Engineer: The target is cobalamin biosynthesis protein CobQ from Cutibacterium acnes.

Target sequence: MIWAVLNCKGGVGKTTSALLLAAAAAKQGHTTLVADADPQGTASQWSALATKNDEPLPFPVQAVNIATMEALPTTTDAHDLILVDTPPSAGDLMFQACRIADLIIIPTATSGPDISRTWVTMDATQGTPRAILLTQTEHNRVVYRQARTALAADDTVVLLDHDIPRRESIRTAWGTNPPDDVITYYLPVLNELMEALS

Starting minibinder sequence: SVLDEIDFDPEPEPISDERARRLSREGAAEIRARGRESGDPERAEPLVFILVFGLLEYMSPTPEERREQRRQLDDLRRRARQ

This is the structural model for those sequences.
């Protein structure tokens, strides 16, 4: 299966979600690959730093261009799950990632502008199954409840029941082989996605 | 036509969320309809993609983007006073 993690701007946990979902899948025994389609190479830099510190990730991170992106569907026999960390802006590489994906995961923070961007994104991705993953959540905040209500009102979208809380440990995981307690935040999300696709 | 209304001119103000959502929905529908009329619906999808992600660039900044914009403006002001 190929899952694309989509967001056009940083700050919502796109790369973190891709890598921590991959770590969660690897922990469950899935053969996993992260395809880094970000021209800044954020996922590749994370992997390189973890390896440099003798803490390599338990899955490969591979930089991709248009040609290697197009080839990913022919390699799905080698990996149970391929996560594509998409580029931050529109272009052929982001479009191709969305075309080959079996699922698009849209990390969404809880502000009004974040919600509006997710709704606009729906108009470009309607041909592929989509799941909204709320990130940086604080369940005791009115803005969290408002975000849930606004997104749940749209029958055309799958809003995941599990979300990713705002945590310092998640923020500081970048560049490490993440500890098990950080990976555990993503296990319920992974399980929910796997069940929805079965 | 909604496509004639869409202006990607780099304005100093972002477009409203309500206008972006309308232009996105209506523009995507119009592009897809033209693809069906031409007998080539596959060619519509790259164009819808460009429209939607172009609109996203002009929408209201997120809180994180606003903080970054403020930092950049403050830095420019400091340099202008030298």
């Amino acid at each position: 299966m190929i899952w694309a993690v989509l967001n056009c701007k940083g700050g919502v946990g796109k790369t973190t979600s891709a890598l921590l979902l991959a770590a969660a899948a690897a922990k469950q025994g899935h053969t996993t690959l992260v395809a880094d389609a970000d021209p800044q190479g954020t996922a590749s830099q994370w992997s390189a730093l973890a390896t440099k510190n003798d803490e390599p990730l338990p899955f490969p991170v591979q930089a991709v261009n248009i040609a290697t992106m197009e080839a990913l569907p022919t390699t799905t026999d080698a990996h149970d799950l391929i996560l594509v960390d998409t580029p931050p802006s529109a272009g052929d590489l982001m479009f191709q990632a969305c075309r080959i994906a079996d699922l698009i995961i849209i990390p969404t923070a809880t502000s009004g502008p974040d919600i509006s961007r997710t709704w606009v994104t729906m108009d470009a991705t309607q041909g592929t199954p989509r799941a909204i993953l709320l990130t940086q959540t604080e369940h005791n905040r009115v803005v969290y409840r408002q975000a849930r209500t606004a997104l749940a009102a749209d029958d055309t979208v799958v809003l995941l029941d599990h979300d990713i809380p705002r945590r310092e440990s998640i923020r500081t995981a970048w560049g490490t082989n993440p500890p098990d307690d950080v990976i555990t935040y993503y296990l319920p999300v992974l399980n929910e996605l796997m069940e929805a696709l079965s | 036509s909604v496509l004639d209304e869409i202006d990607f001119d780099p304005e100093p103000e972002p477009i409203s969320d309500e206008r972006a959502r309308r232009l996105s929905r209506e523009g995507a529908a119009e592009i897809r309809a033209r693809g069906r009329e031409s007998g080539d619906p596959e060619r519509a999808e790259p164009l819808v993609f460009i429209l939607v992600f172009g609109l996203l660039e002009y929408m209201s900044p997120t809180p994180e983007e606003r903080r970054e914009q403020r930092r950049q403006l403050d830095d420019l002001r400091r340099r202008a006073r030298q």

Analyst: All structures and outcomes here are computed predictions, untested by experiment.

Engineer: Is the variant with binder swaps R21V and E45F worth pursuing for binding?

Analyst: No, it is predicted to bind worse. In helix 1, V21 keeps the arginine's contact with target W119 and adds S116. In helix 2, F45 reaches beyond target F95 to C98 and R99. Losses elsewhere may outweigh this, including binder D17's hydrogen bond to target S116 and binder E57's salt bridge to target K9. The starting design stays.

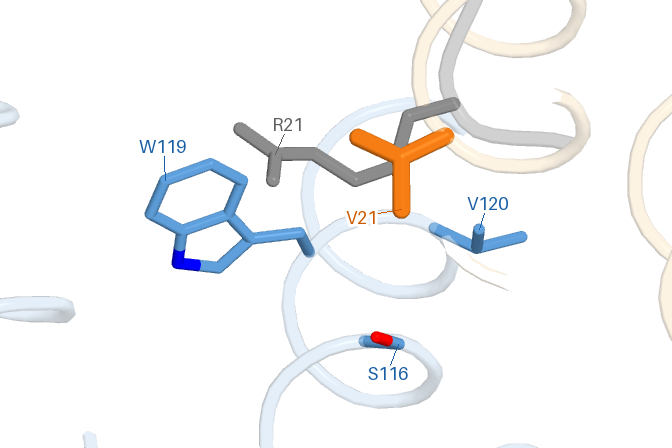
R21V beside target S116, W119 and V120, with the old side chain gray, the new one orange and target residues blue. Only one of the repeated predictions is pictured each time, with dashes for its possible hydrogen bonds; the discussion ignores those that don't recur across predictions.

Engineer: Do D17N, P61D, Q69F and D75R improve recognition of the target?

Analyst: Yes, predicted recognition improves. Helix 3 positions with no stable contact now engage: F69 rests against target S89, and R75 forms a salt bridge with target D92, which an aspartate cannot do. N17 still touches target S116 but loses the hydrogen bond, and D61 remains peripheral. The binder also shifts, so no single swap gets the credit. All four carry forward.

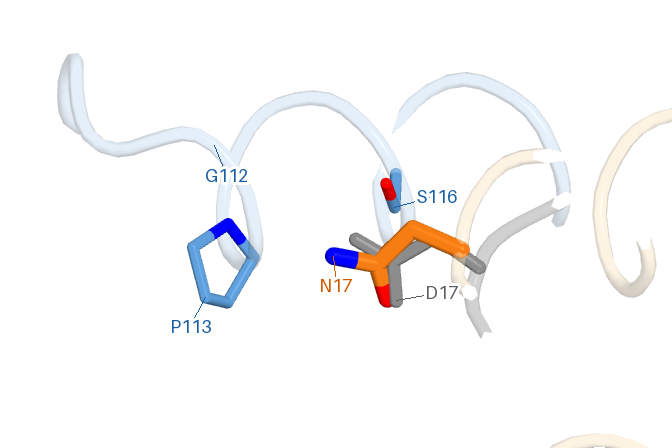
D17N beside target G112, P113 and S116.

Engineer: What would you expect from A20W, F53Y, L56Y and R75K?

Analyst: Expect much weaker binding, with no reliable placement on the target. Beforehand, binder F53 contacts target C8, S89, G91 and M94, while L56 meets target C8, R117 and V120. Tyrosines might crowd this patch or bury unpaired hydroxyls, though the other swaps could contribute.

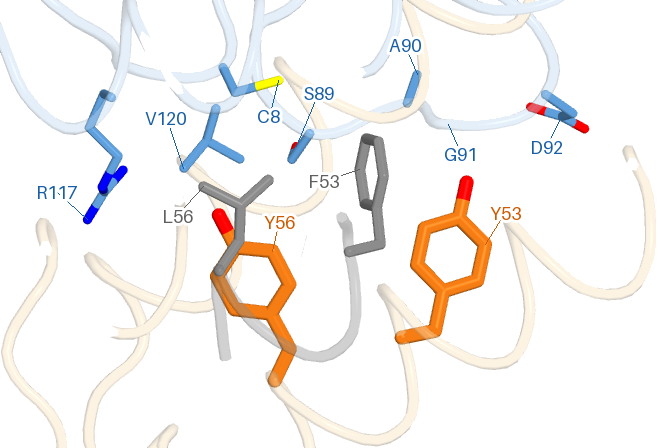
F53Y and L56Y laid onto the earlier pose, near target C8, S89, G91, R117 and V120.

Engineer: Is binding impaired by R25Y and Q72Y?

Analyst: Yes, severely in the prediction, and the bound arrangement is uncertain. Binder R25 ordinarily pairs with target D154, and Q72 hydrogen-bonds to the backbone of target G91. Tyrosine lacks arginine's charge and may be too bulky for the glutamine's place against that backbone.

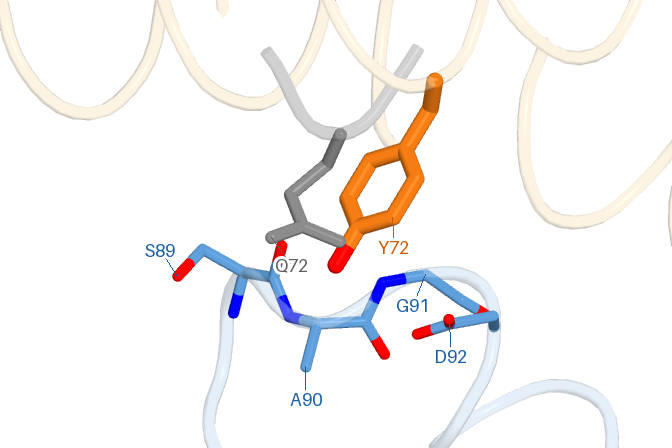
Q72Y laid onto the earlier pose, near target S89, A90, G91 and D92.

Engineer: Does the variant with R21L and E65N retain less affinity than the best design so far?

Analyst: Yes, its predicted affinity is far lower, and it has no dependable pose. Neutral asparagine cannot keep binder E65's salt bridge with target R117, a plausible cost. Leucine may also fit target W119 differently from binder R21.

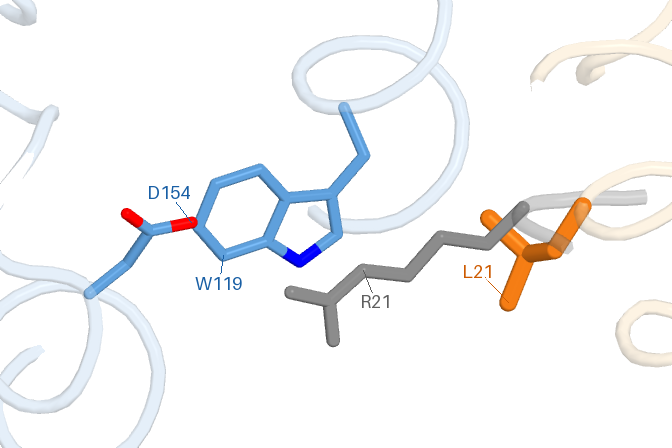
R21L laid onto the earlier pose, near target W119 and D154.

Engineer: Compare the variant carrying F49Y, M59L and S60F with the best design so far: which binds more tightly?

Analyst: The best design so far, by a wide predicted margin. The variant cannot be placed with confidence. Binder F49 sits against hydrophobic target M94, F95 and A124, where a hydroxyl may be unwelcome. Branched leucine may follow target S116, R117 and V120 less well than flexible M59, and S60F adds bulk to a loop that only grazes the target.

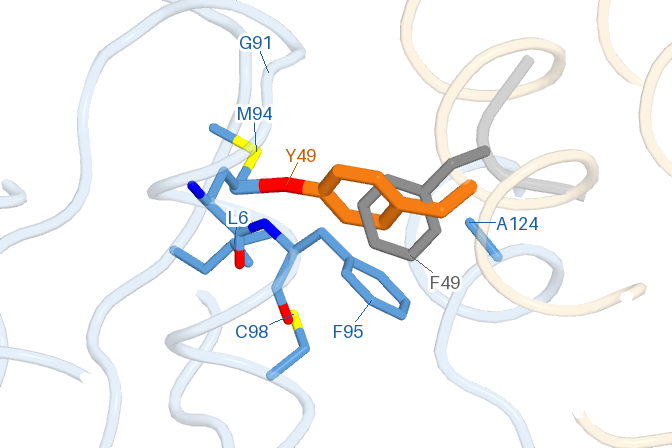
F49Y beside target M94, F95, C98 and A124.

Engineer: Is the variant with N17I, S24Y, F69L and R79F worth pursuing?

Analyst: No, it is predicted to bind far worse, and its contacts are unresolved. Small binder S24 hydrogen-bonds to target D123, where tyrosine may not fit, and R79F removes a charged partner for target D92. The residues meeting target S116 and S89 change too, so the cause stays open.

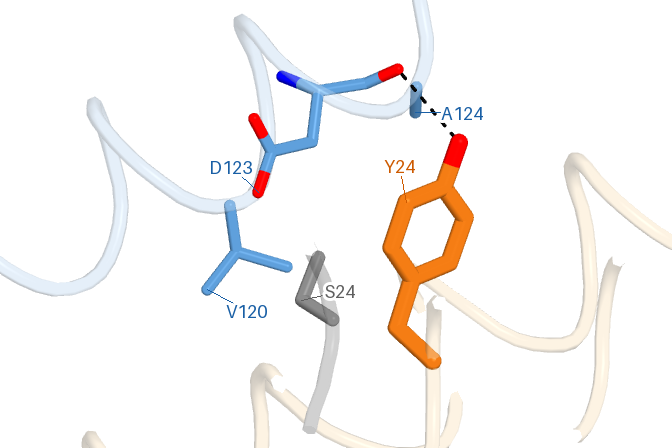
S24Y beside target V120, D123 and A124.

Engineer: Do R21M, F53M, E65Q and L76F confer improved recognition?

Analyst: No, modelled recognition worsens sharply. Where binder F53 spans target C8, S89, G91 and M94, methionine meets only A90. Q65 loses the salt bridge to target R117. M21 adds target S116, and F76 trades target G91 for D92 and F95, apparently without making up for the lost ring and charge.

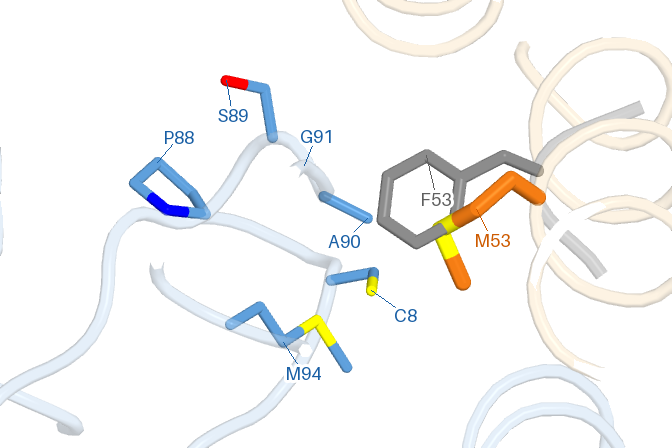
F53M beside target C8, S89, A90, G91 and M94.

Engineer: What would you expect if S24F, F53L and L76K were applied?

Analyst: Expect far weaker binding, with no clear docking position. F24 cannot make serine's hydrogen bond to target D123, leucine may underfill the space by target M94, and K76 puts a charge where leucine touches target G91. Any of these could matter.

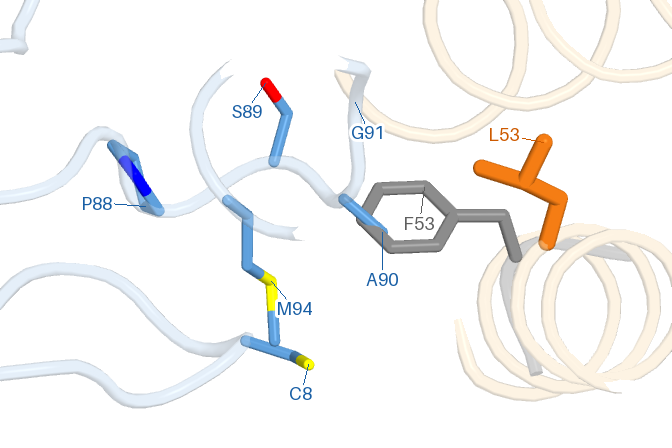
F53L beside target C8, S89, G91 and M94.

Engineer: Is binding impaired by N17D, P46F and V52F?

Analyst: Not at all; predicted binding is enhanced. Binder V52 touches target V120 and A124, whereas F52 also reaches C8, M94 and T121, suggesting that the ring fills hydrophobic space valine leaves empty. D17 restores the hydrogen bond to target S116, and F46 keeps contact with target F95. Binder R25 loses its salt bridge and L56 some packing, but the combination wins, and all three swaps carry forward.

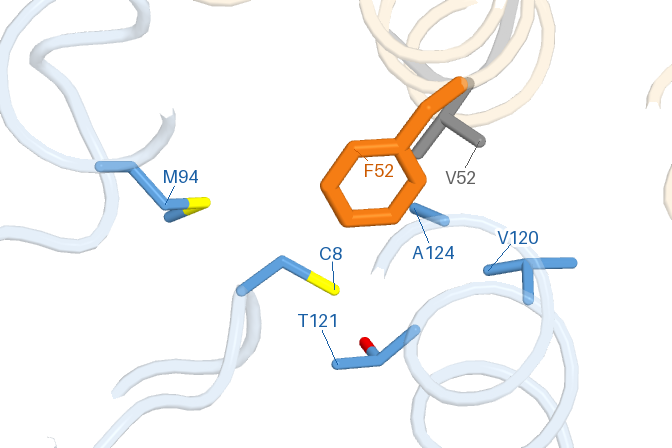
V52F beside target C8, M94, V120, T121 and A124.

Engineer: Does the variant with A20E, R32E, F46P and F53I retain less affinity than the best design so far?

Analyst: Yes, far less is predicted, with no trustworthy pose. Binder R32 hydrogen-bonds to target Q126 and the D123 backbone. Glutamate cannot donate such bonds, and both new glutamates might be repelled by target D123. F53I also removes the ring against target G91 and M94, while F46P restores the original proline.

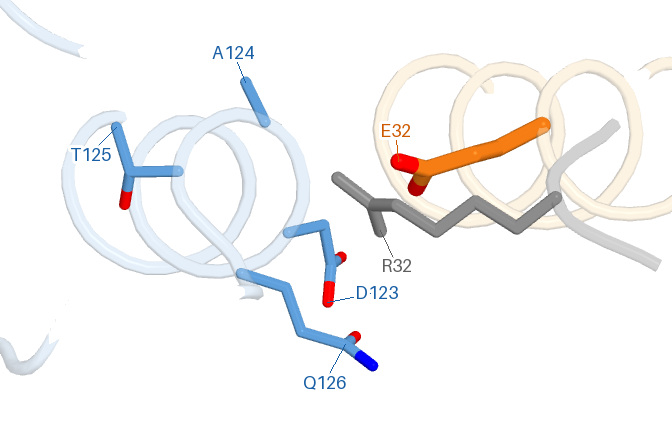
R32E laid onto the earlier pose, near target D123, A124, T125 and Q126.

Engineer: Which binds more tightly, the variant with M59P and S60T or the best design so far?

Analyst: The best design so far is predicted to be much tighter, and the variant's placement is unclear. Binder M59 covers target S116, R117 and V120 from the end of helix 2. Proline lacks that reach and may distort the helix. Binder S60 only brushes the target, making it the less obvious suspect.

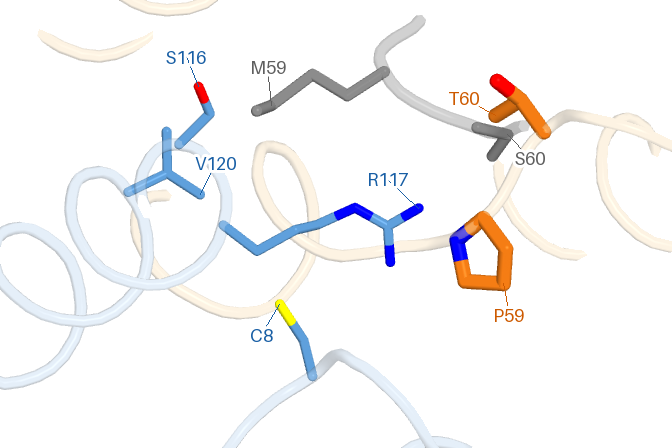
M59P and S60T laid onto the earlier pose, near target C8, S116, R117 and V120.

Engineer: Is the variant with V48R, F49E and F52W worth pursuing?

Analyst: No, its computed binding is far worse. Unlike binder F49, E49 misses target M94, C98 and A124, and it brings negative charge close to target D92, probably a cost despite a hydrogen bond to that residue's backbone. W52 gains a hydrogen bond to the target P88 backbone but leaves V120 and T121. Binder position 48 moves from target A124 to F95. New hydrogen bonds evidently need not repay lost packing.

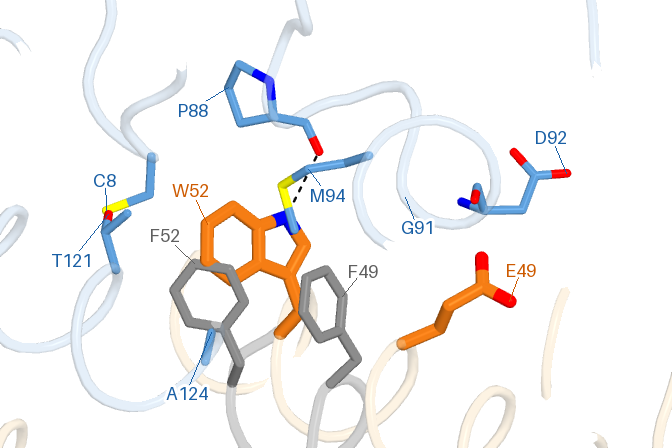
F52W and F49E beside target C8, P88, D92, M94 and A124.

Engineer: Do L47E and Y58L improve recognition of the target?

Analyst: Yes, predicted recognition improves, and both swaps carry forward. Neither helix 2 position holds a lasting target contact before or after. Binder R32 gains a hydrogen bond to the backbone of target A124, so the effect may be indirect, but the contacts do not really explain it.

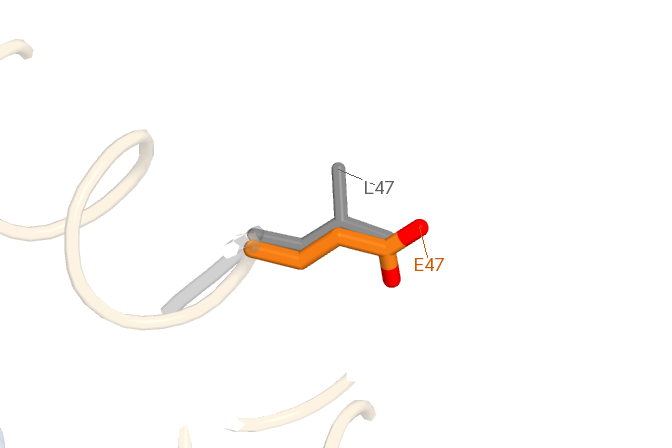
L47E, with no target residue near enough to be drawn.

Engineer: What would you expect from R25L, R32A, M59G and Q72M?

Analyst: Expect much weaker binding, with no convincing pose. Alanine cannot reproduce binder R32's hydrogen bonds to the target backbone at D123 and A124, nor methionine those of binder Q72 at target S89 and G91. Glycine removes M59's side chain altogether. R25 bonds to target D123 through its own backbone, so that swap is harder to judge.

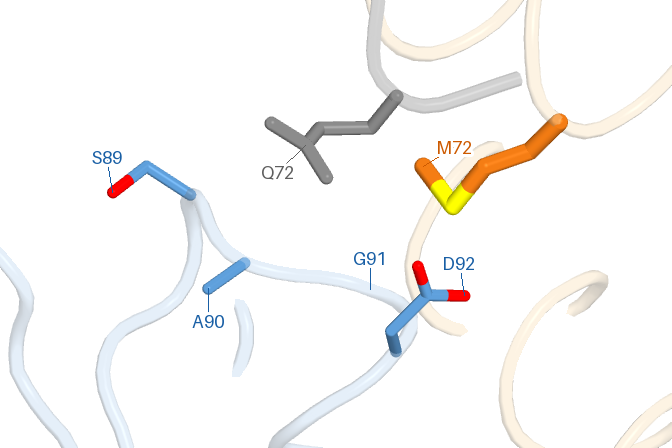
Q72M laid onto the earlier pose, near target S89, A90, G91 and D92.

Engineer: Is binding impaired by R32I, F69L and L76S?

Analyst: Yes, predicted binding is greatly impaired, and no reliable complex emerges. Isoleucine cannot supply binder R32's hydrogen bonds, and serine offers less surface than L76 against target D92. Binder F69 makes only glancing contact in the best design so far, so its swap may matter less.

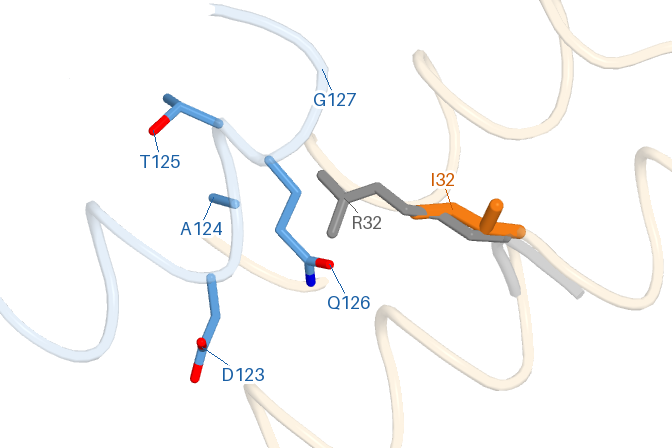
R32I beside target D123, A124 and Q126.

Engineer: Which design is best overall?

Analyst: The one carrying P46F, L47E, V52F, Y58L, P61D, Q69F and D75R, with position 17 back at aspartate. It is predicted to bind far better than the start, through a confidently modelled interface.

Final sequence: SVLDEIDFDPEPEPISDERARRLSREGAAEIRARGRESGDPERAEFEVFILFFGLLELMSDTPEERREFRRQLDRLRRRARQ

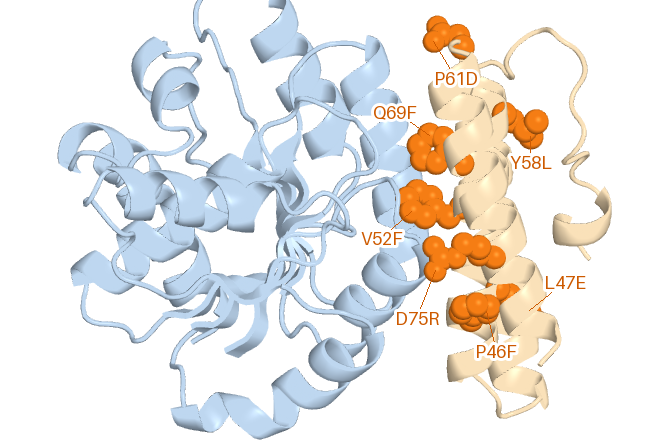
The final complex, with the target pale blue, the binder pale orange and side chains that differ from the start as orange spheres.

Engineer: What does this target want from a binder?

Analyst: The predictions favor a hydrophobic helix 2, with phenylalanines at binder 49, 52 and 53 covering the patch around target C8, M94, F95, V120 and A124, flanked by F46, L56 and a flexible M59. Around that core they favor matched charges: binder E65 opposite target R117, and R75 and R79 opposite target D92. They also favor donors to the target backbone at binder R32 and Q72, and a small polar S24 beside target D123.

They disfavor variants that replace binder F53 or M59, make position 49 polar, put a ring at 24, or strip those charges and donors. Because the swaps always come in groups, each preference at a single position remains an inference.